# Reading nanobody substitutions against a DUF6504 protein

The starting design is a 122-residue nanobody that has no reliably modeled position on its target, a DUF6504 domain-containing protein. All structures and binding effects here are computed, and none has been checked by experiment.

Target: MDTMHREEVATVWTTSSGAPERFIWHRRRFIVCARPIPWMSRVRWWKDNTDLVGTKNALMVERPMWQVQAKALDDGEMLIFDLAVGAGPQWSIRVVSD

Starting design: EVQLVESGGRLVRTGGSLRLSCAASGFTFSLDLMGWFRQAPGKEREVVAAIVLIFGTTWHADSVKGRFTISRDNAKNTVYLQMNSLKPEDTAVYYCAALGVLLETGDIIEYWGQGTQVTVSS

Backbone model:
């Protein structure tokens, strides 16, 4: 078992424009309660040697992200999360430590 | 466990066509990118084509642009590589690869298939 590769996911419902509106994480229901903040992460992939012929075609992966303030519907706990937009309803999620 | 299973590699003649498939299963988080790499004997492994899964945006290496097309089937978690106008220089083991970026750590996790042989003869 390799716990270092565990990544937390949430099941996310979005507005018609794609912004996160509500999600389930750790079996708890959350609602986004302030305007979510979009940003774009960029990750260079497959790229170890930029100086070789043909390797200058480094891939840049644009990764759409949201930072959200959300309230747990069970107890009203307010948390800030980072969400990484997924191709389906399962998005990677992280609690932001402040 | 994430698994990538390639299929479709075989012997074809110059000018022929071939379609490779790669099915992804077993992941517990969103994959960010999938792609095809190839490695010819005595050469470094090189990226052939890639697709950004959330946007569907594609990229193709110059050596294959106009001949190869990457695509995906969202319903099946499957990517394809349509290879047309094949040349002997396209002979290689073709690998499906996938990338996920762990949100907690920012670590890049790469997953690789076992490879499928494509041989292009005169």
């Amino acid at each position: 078992m390799d716990t270092m590769h565990r990544e937390e996911v949430a099941t996310v419902w979005t507005t018609s424009s794609g912004a996160p509106e509500r999600f389930i994480w750790h079996r708890r229901r959350f609602i986004v309660c302030a305007r979510p903040i979009p940003w774009m992460s960029r990750v260079r992939w497959w790229k170890d040697n930029t100086d070789l012929v043909g390797t200058k075609n480094a891939l840049m992966v644009e990764r759409p992200m949201w930072q959200v303030q959300a309230k747990a519907l069970d107890d009203g706990e307010m948390l800030i999360f980072d969400l990484a937009v997924g191709a389906g309803p399962q998005w990677s999620i992280r609690v932001v430590s402040d | 466990e994430v698994q990538l299973v390639e299929s479709g590699g075989r012997l074809v003649r110059t000018g022929g066509s071939l379609r490779l498939s790669c099915a992804a299963s077993g992941f517990t988080f969103s994959l960010d990118l999938m792609g095809w790499f190839r490695q010819a004997p005595g050469k470094e492994r090189e990226v052939v084509a890639a697709i950004v899964l959330i946007f569907g945006t594609t990229w193709h290496a110059d050596s294959v642009k106009g001949r190869f097309t990457i695509s995906r089937d969202n319903a099946k978690n499957t990517v394809y590589l349509q290879m047309n106008s094949l040349k002997p220089e396209d002979t290689a083991v073709y690998y499906c690869a996938a990338l996920g970026v762990l949100l907690e750590t920012g670590d890049i996790i790469e997953y690789w298939g076992q490879g499928t042989q494509v041989t292009v003869s005169s």

Residues are numbered sequentially along each chain, without an antibody numbering scheme. CDR1, CDR2 and CDR3 are the binder's variable loops. Each candidate is made from, and compared with, the template: the best design so far.

## Phe55Trp

Phe55 lies in CDR2, with no assignable contacts. What does a larger aromatic ring do here?

Predicted binding is about the same, and the starting design remains the template. Trp55 rests against target Met40 and Pro64 and hydrogen-bonds to the Glu62 backbone, but these contacts bring no evident advantage.

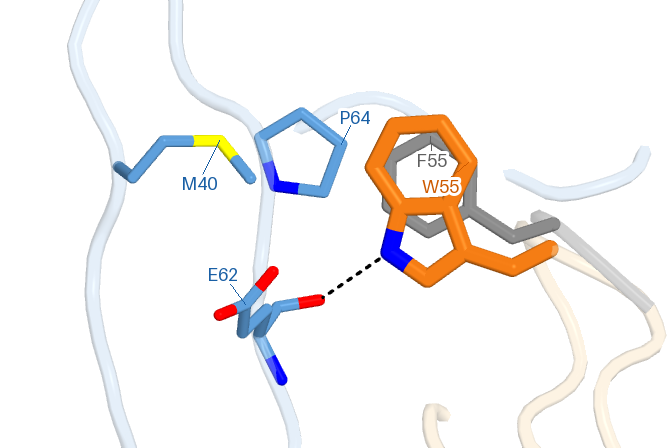
Phe55Trp with target Met40, Glu62 and Pro64, showing the old side chain in gray, the new in orange and target residues in blue. Here and below, any dashes link polar atoms that lie close in one sampled model; the text follows the consensus of the predictions, so the two can differ.

## Leu99Pro

Leu99 in CDR3 likewise has no established partner. How does proline compare?

The predicted effect is negative, so leucine stays. The binder's placement remains uncertain, leaving no contacts to explain the result. Proline's rigid backbone may restrict the loop's shape.

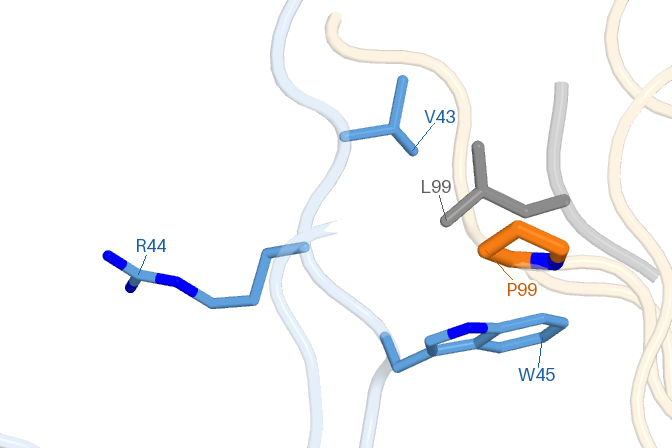
Leu99Pro near target Val43, Arg44 and Trp45, with the old binder superimposed on the new pose.

## Ile54Val + Leu99Ile

Neither Ile54 in CDR2 nor Leu99 has dependable contacts. What follows from shortening one and moving the other's branch point?

Predicted binding is stronger, and this candidate becomes the template. Val54 nestles against target Pro64, Val85 and Gly86, while Ile99 meets target Trp45. Both nonpolar side chains plausibly suit these surfaces, though their contributions cannot be separated.

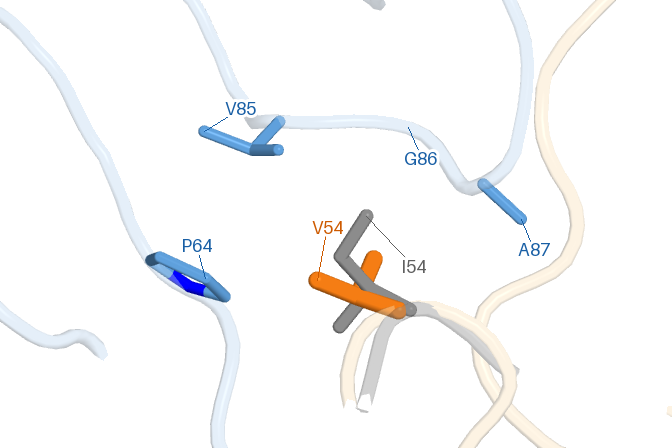
Ile54Val with target Pro64, Val85, Gly86 and Ala87.

## Ile108Tyr

Ile108 in CDR3 lies against target Val43 and Trp45. How does tyrosine fare on this strand?

It underperforms in silico and is dropped. Tyr108 contacts target Val43 and Arg44, hydrogen-bonding to the latter's backbone. The binder shifts and gains some packing elsewhere, but its Phe55 leaves target Met40, its Val101 loses packing with target Arg63, and its Glu110 loses a hydrogen bond to target Trp45. Accommodating the ring may cost more than it returns.

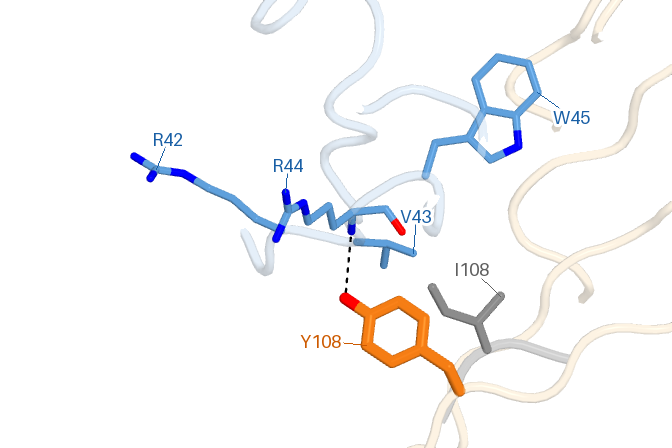
Ile108Tyr with target Arg42, Val43, Arg44 and Trp45.

## Glu104Arg

Glu104 in CDR3 only grazes target Arg6, Glu7 and Arg94. What happens when its charge is reversed?

The substitution is predicted to stabilize the complex and joins the template. Arg104 lies along target Arg6, and its backbone hydrogen-bonds to target Glu7. Binder Ser30 also switches its hydrogen bond from the backbone of target Gln90 to that of Ala87. Removing a negative charge near target Glu7 may let the loop settle closer, without the positive charge itself being necessary.

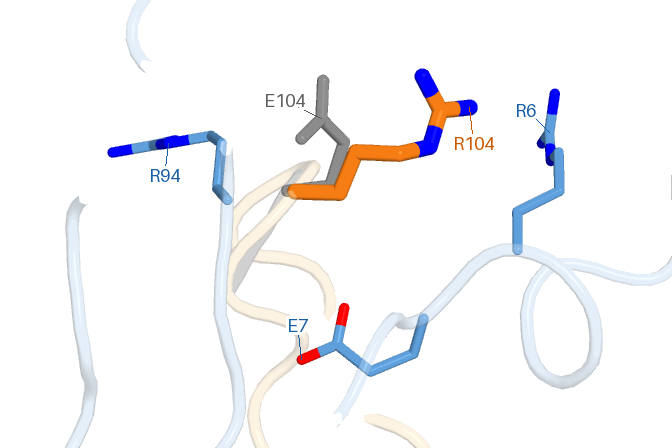
Glu104Arg with target Arg6, Glu7 and Arg94.

## Leu103Gln

Leu103 in CDR3 sits among target Asp82, Ser92, Ile93 and Arg94, while its backbone hydrogen-bonds to Glu7 and Arg94. What does a polar side chain of similar size do?

Predicted binding is far weaker, and the template keeps leucine. The binder can no longer be placed reliably. Leucine probably acts as a hydrophobic anchor, whereas burying glutamine's amide would strip away water without ensuring replacement hydrogen bonds.

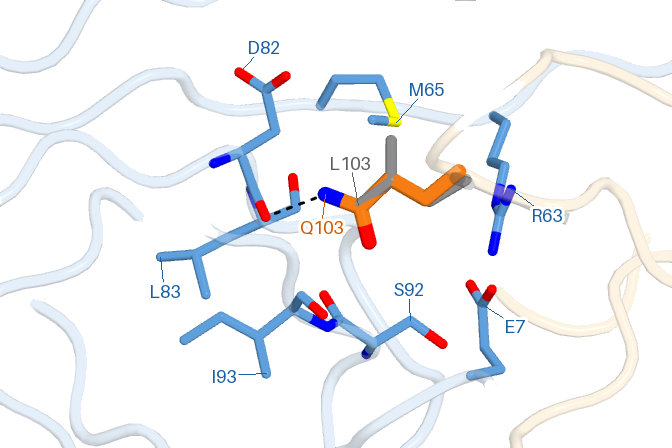
Leu103Gln with target Glu7, Arg63, Met65, Asp82, Leu83, Ser92 and Ile93.

## Leu53Ile + Glu110Ala

Leu53 in CDR2 skims target Ala87, while Glu110 in CDR3 both presses against and hydrogen-bonds to target Trp45. How does the pair of substitutions compare?

Their predicted effect is negative, and neither is kept. Ile53 still skims target Ala87, but Ala110 only brushes target Leu52. The pose moves, and binder Asp32 loses its packing with target Arg63. The missing bond to Trp45 is a plausible cause, although this pair does not isolate it.

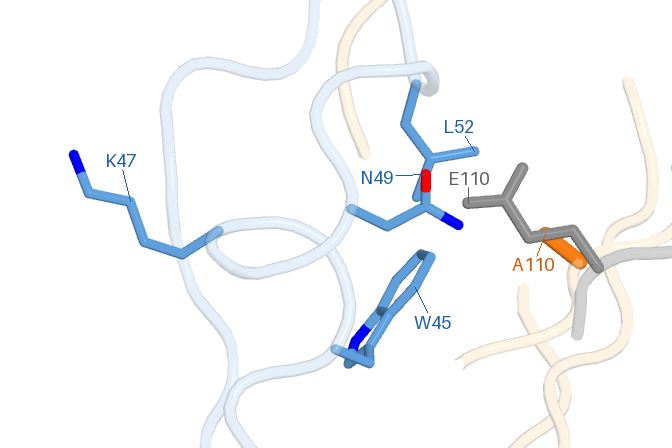
Glu110Ala with target Trp45, Lys47, Asn49 and Leu52.

## Tyr111Gly

Tyr111, at the end of CDR3, leans on Met4 in a target helix. What comes of removing its side chain?

The change is predicted to destabilize the complex, so tyrosine stays. Gly111 makes no lasting contact, and binder Phe55 and Trp59 lose packing with target Glu62 and Leu59, respectively. The ring may both cover Met4 and brace a loop that glycine leaves more flexible.

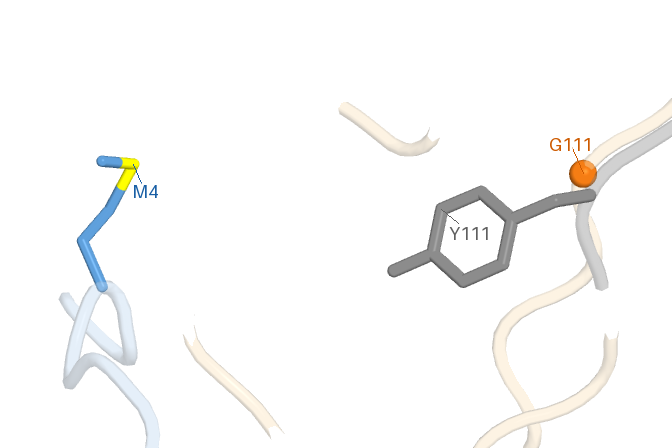
Tyr111Gly with target Met4.

## Leu53Val

Leu53 makes only glancing contact with target Ala87. What is the effect of the shorter valine?

It is roughly neutral in silico, and the template is unchanged. Val53 grazes the same residue, while binder Ile108 loses contact with target Trp45. Position 53 appears too peripheral for this trimming to matter.

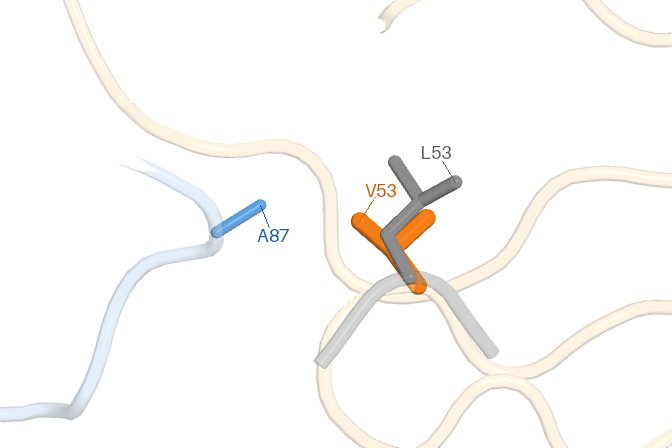
Leu53Val with target Ala87.

## Leu33Ala

Leu33 in CDR1 contacts Trp45 and Val61 on the target's strands. What happens when it shrinks to a methyl group?

This candidate outperforms the template in silico and replaces it. Ala33 retains both partners. Target Trp45 gains packing with binder Ala97 while losing it with binder Ile108 and Glu110. The smaller side chain probably gives the bulky tryptophan room to seat itself.

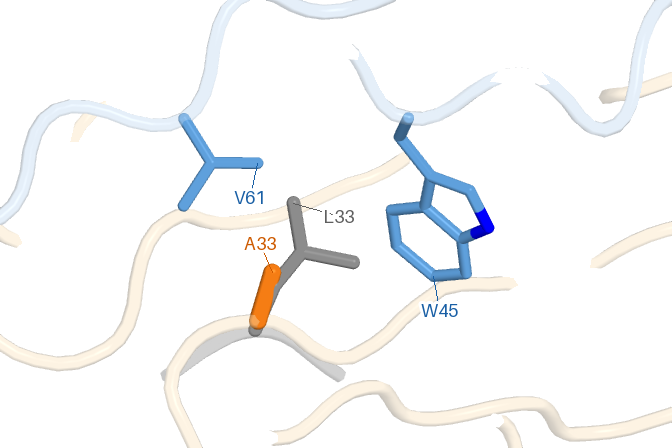
Leu33Ala with target Trp45 and Val61.

## Arg104Ser + Glu110Thr

Arg104 contacts target Arg6 and bonds through its backbone to Glu7, while Glu110 hydrogen-bonds to target Trp45. How do short hydroxyl-bearing side chains compare?

Predicted binding is weaker, and both are set aside. Ser104 only brushes target Glu7 and Arg94, and Thr110 scarcely reaches Trp45. The lost hydrogen bonds offer a likely explanation, but neither substitution can be blamed alone.

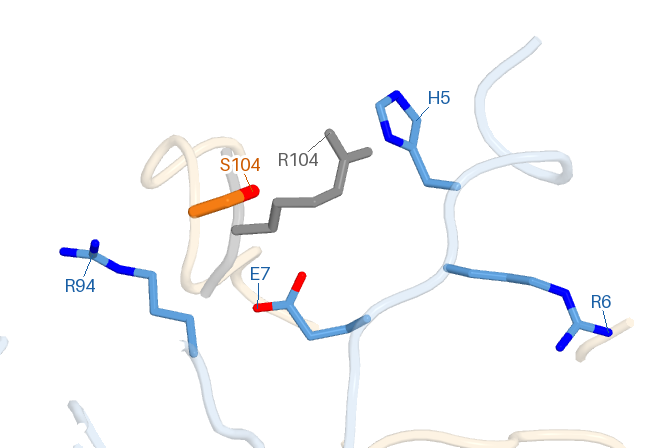
Arg104Ser with target His5, Arg6, Glu7 and Arg94.

## Glu110Asp

Glu110 holds its hydrogen bond to target Trp45. What if the charge stays but the side chain is one carbon shorter?

The predicted effect is negative, so glutamate remains. Asp110 loses the bond and makes only marginal contact with target Trp45 and Lys47. This isolated change suggests that reach matters, consistent with the earlier pairs containing alanine or threonine here.

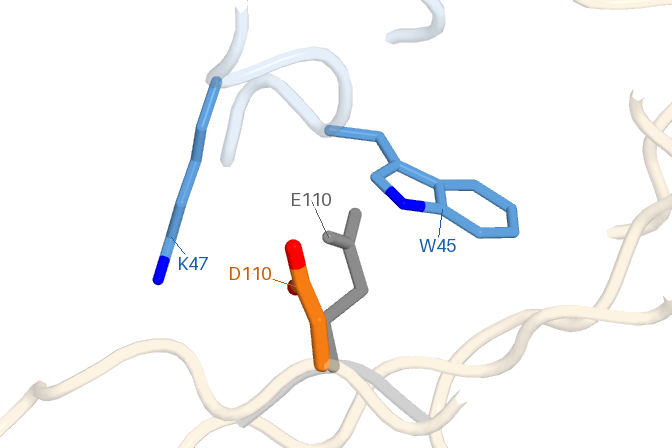
Glu110Asp with target Trp45 and Lys47.

## Phe55Leu + Ile99Leu

Phe55 spans target Met40, Glu62 and Pro64, and Ile99 sits against target Trp45 and Val61. What does leucine at both positions do?

The pair is predicted to stabilize the complex and is carried forward. Leu55 keeps target Glu62 and Pro64 but gives up Met40. Leu99, the starting residue again, has the same partners as isoleucine. The contacts do not explain the gain, which may reflect a subtler fit at either site.

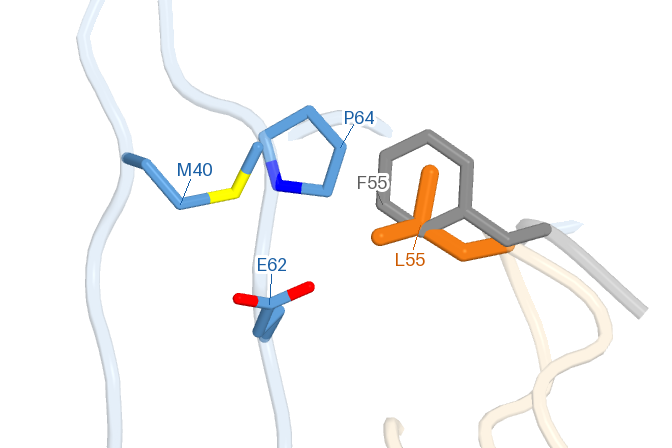
Phe55Leu with target Met40, Glu62 and Pro64.

## Ala98Phe + Leu102Phe

In CDR3, Ala98 lightly touches target Trp45 and Leu102 rests on target Glu7. How does the loop respond to two phenylalanines?

The candidate underperforms in silico, leaving the template as it is. Neither ring finds a new partner, and binder Arg104 loses its packing with target Arg6. Added bulk at one or both sites may disturb the loop.

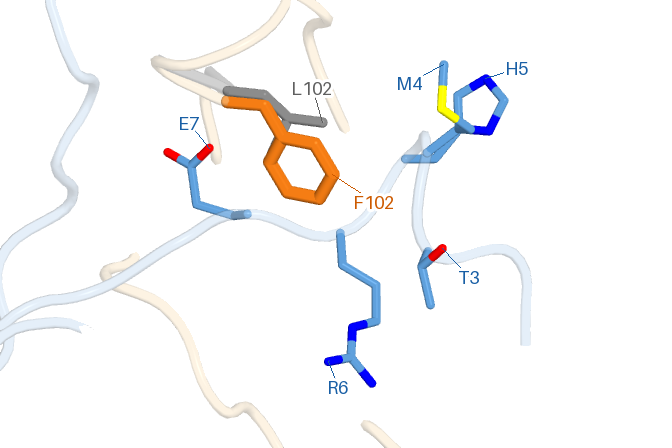
Leu102Phe with target Thr3, Met4, His5, Arg6 and Glu7.

## Leu31Ile + Thr57Asn

Neither Leu31 in CDR1 nor Thr57 in CDR2 consistently touches the target. What follows from changing both?

Predicted binding is weaker, so neither substitution is retained. The new residues also lack persistent contacts, and the interface offers no explanation. An indirect effect on loop shape is possible.

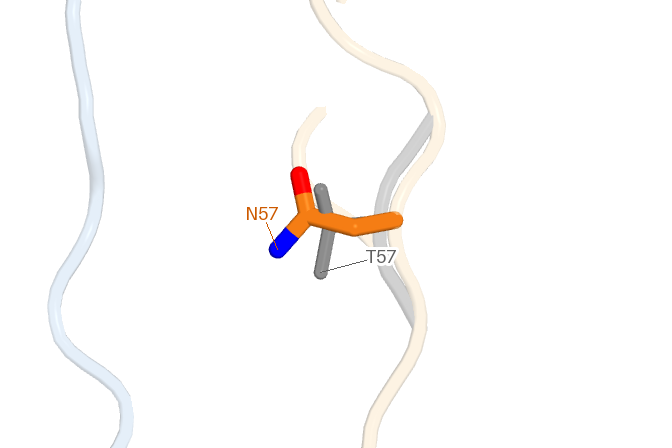
Thr57Asn, with no target residue near enough to be drawn.

## Val52Asn + Arg104Ala

Val52 in CDR2 lies against target Leu59 and Val61, while Arg104 engages target Arg6 and Glu7. What results from making the first polar and the second small?

The predicted effect is positive, giving a new template. Asn52 trades nonpolar packing for a hydrogen bond to the target's Glu62 backbone. Binder Trp59 picks up target Leu59, although it and binder Ala50 lose target Trp46. Ala104 preserves both the Arg6 contact and the backbone bond to Glu7, so these do not require arginine. Asparagine's bond may contribute, but the pair shares the credit.

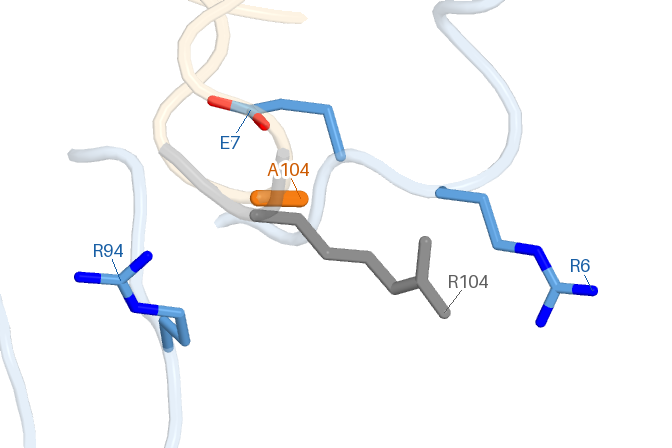
Arg104Ala with target Arg6, Glu7 and Arg94.

## Phe29Tyr + Ala97Ile

Phe29 in CDR1 contacts target Met4 and Glu7, and Ala97 in CDR3 contacts target Trp45. What does enlarging both do?

Predicted binding is essentially unchanged, and the template stands. Tyr29 keeps target Glu7 but loses Met4, while Ile97 still meets Trp45. Both substitutions may be tolerated, or their effects may cancel.

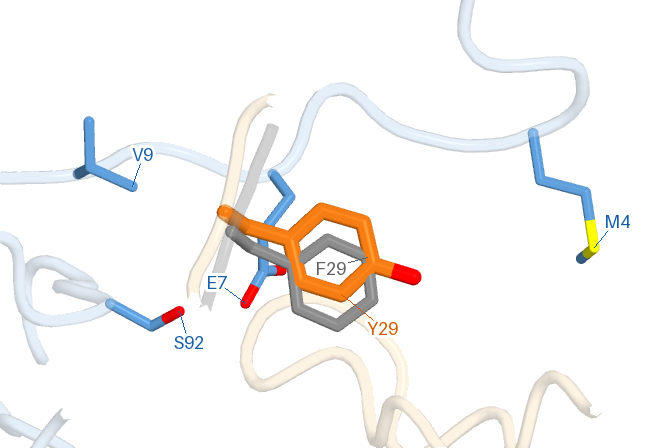
Phe29Tyr with target Met4, Glu7, Val9 and Ser92.

## Leu33Ala + Val52Asn + Ile54Val + Phe55Leu + Glu104Ala

The best design overall is the Val52Asn + Arg104Ala candidate, which differs from the start by these five substitutions. Its predicted binding is far stronger than the starting design's, and its interface is modeled with confidence.

Final design: EVQLVESGGRLVRTGGSLRLSCAASGFTFSLDAMGWFRQAPGKEREVVAAINLVLGTTWHADSVKGRFTISRDNAKNTVYLQMNSLKPEDTAVYYCAALGVLLATGDIIEYWGQGTQVTVSS

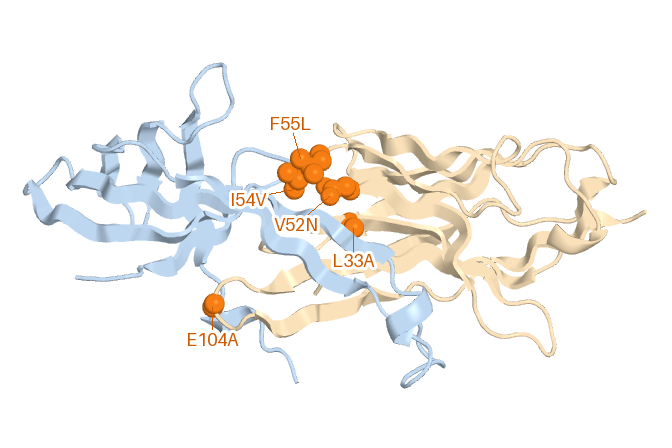
The whole final complex, with the target pale blue, the binder pale orange and side chains that differ from the start as orange spheres.

## What this target wants from a binder

The predictions favor a hydrophobic anchor at binder position 103, where leucine fits among target Asp82, Leu83, Ser92, Ile93 and Arg94. Backbone hydrogen bonds from this stretch of CDR3 to target Glu7 and Arg94 appear to secure it. Alanine and arginine at 104 both support the bond to Glu7. Nearby, binder Phe29 and Leu102 cover target Met4 and Glu7.

Around target Trp45, they favor nonpolar packing with room to fit: a small alanine at binder position 33, alongside Phe37, Ala97 and Leu99. Binder position 110 does best with glutamate, long enough to hydrogen-bond to that tryptophan.

Along target Glu62 to Pro64, the favored binder combines polar and compact aliphatic side chains. Its Asn52 bonds to the target backbone, its Asp32 forms a salt bridge with target Arg63, and its Val101 also engages that arginine. Binder Val54 and Leu55 cover target Pro64, although these two and Asn52 were each introduced only in pairs.

In the binder, the predictions argue against polar glutamine at 103, shorter side chains at 110, proline at 99, tyrosine at 108, glycine at 111, and phenylalanines at 98 and 102 together. They favor close fit and well-placed hydrogen bonds over added bulk.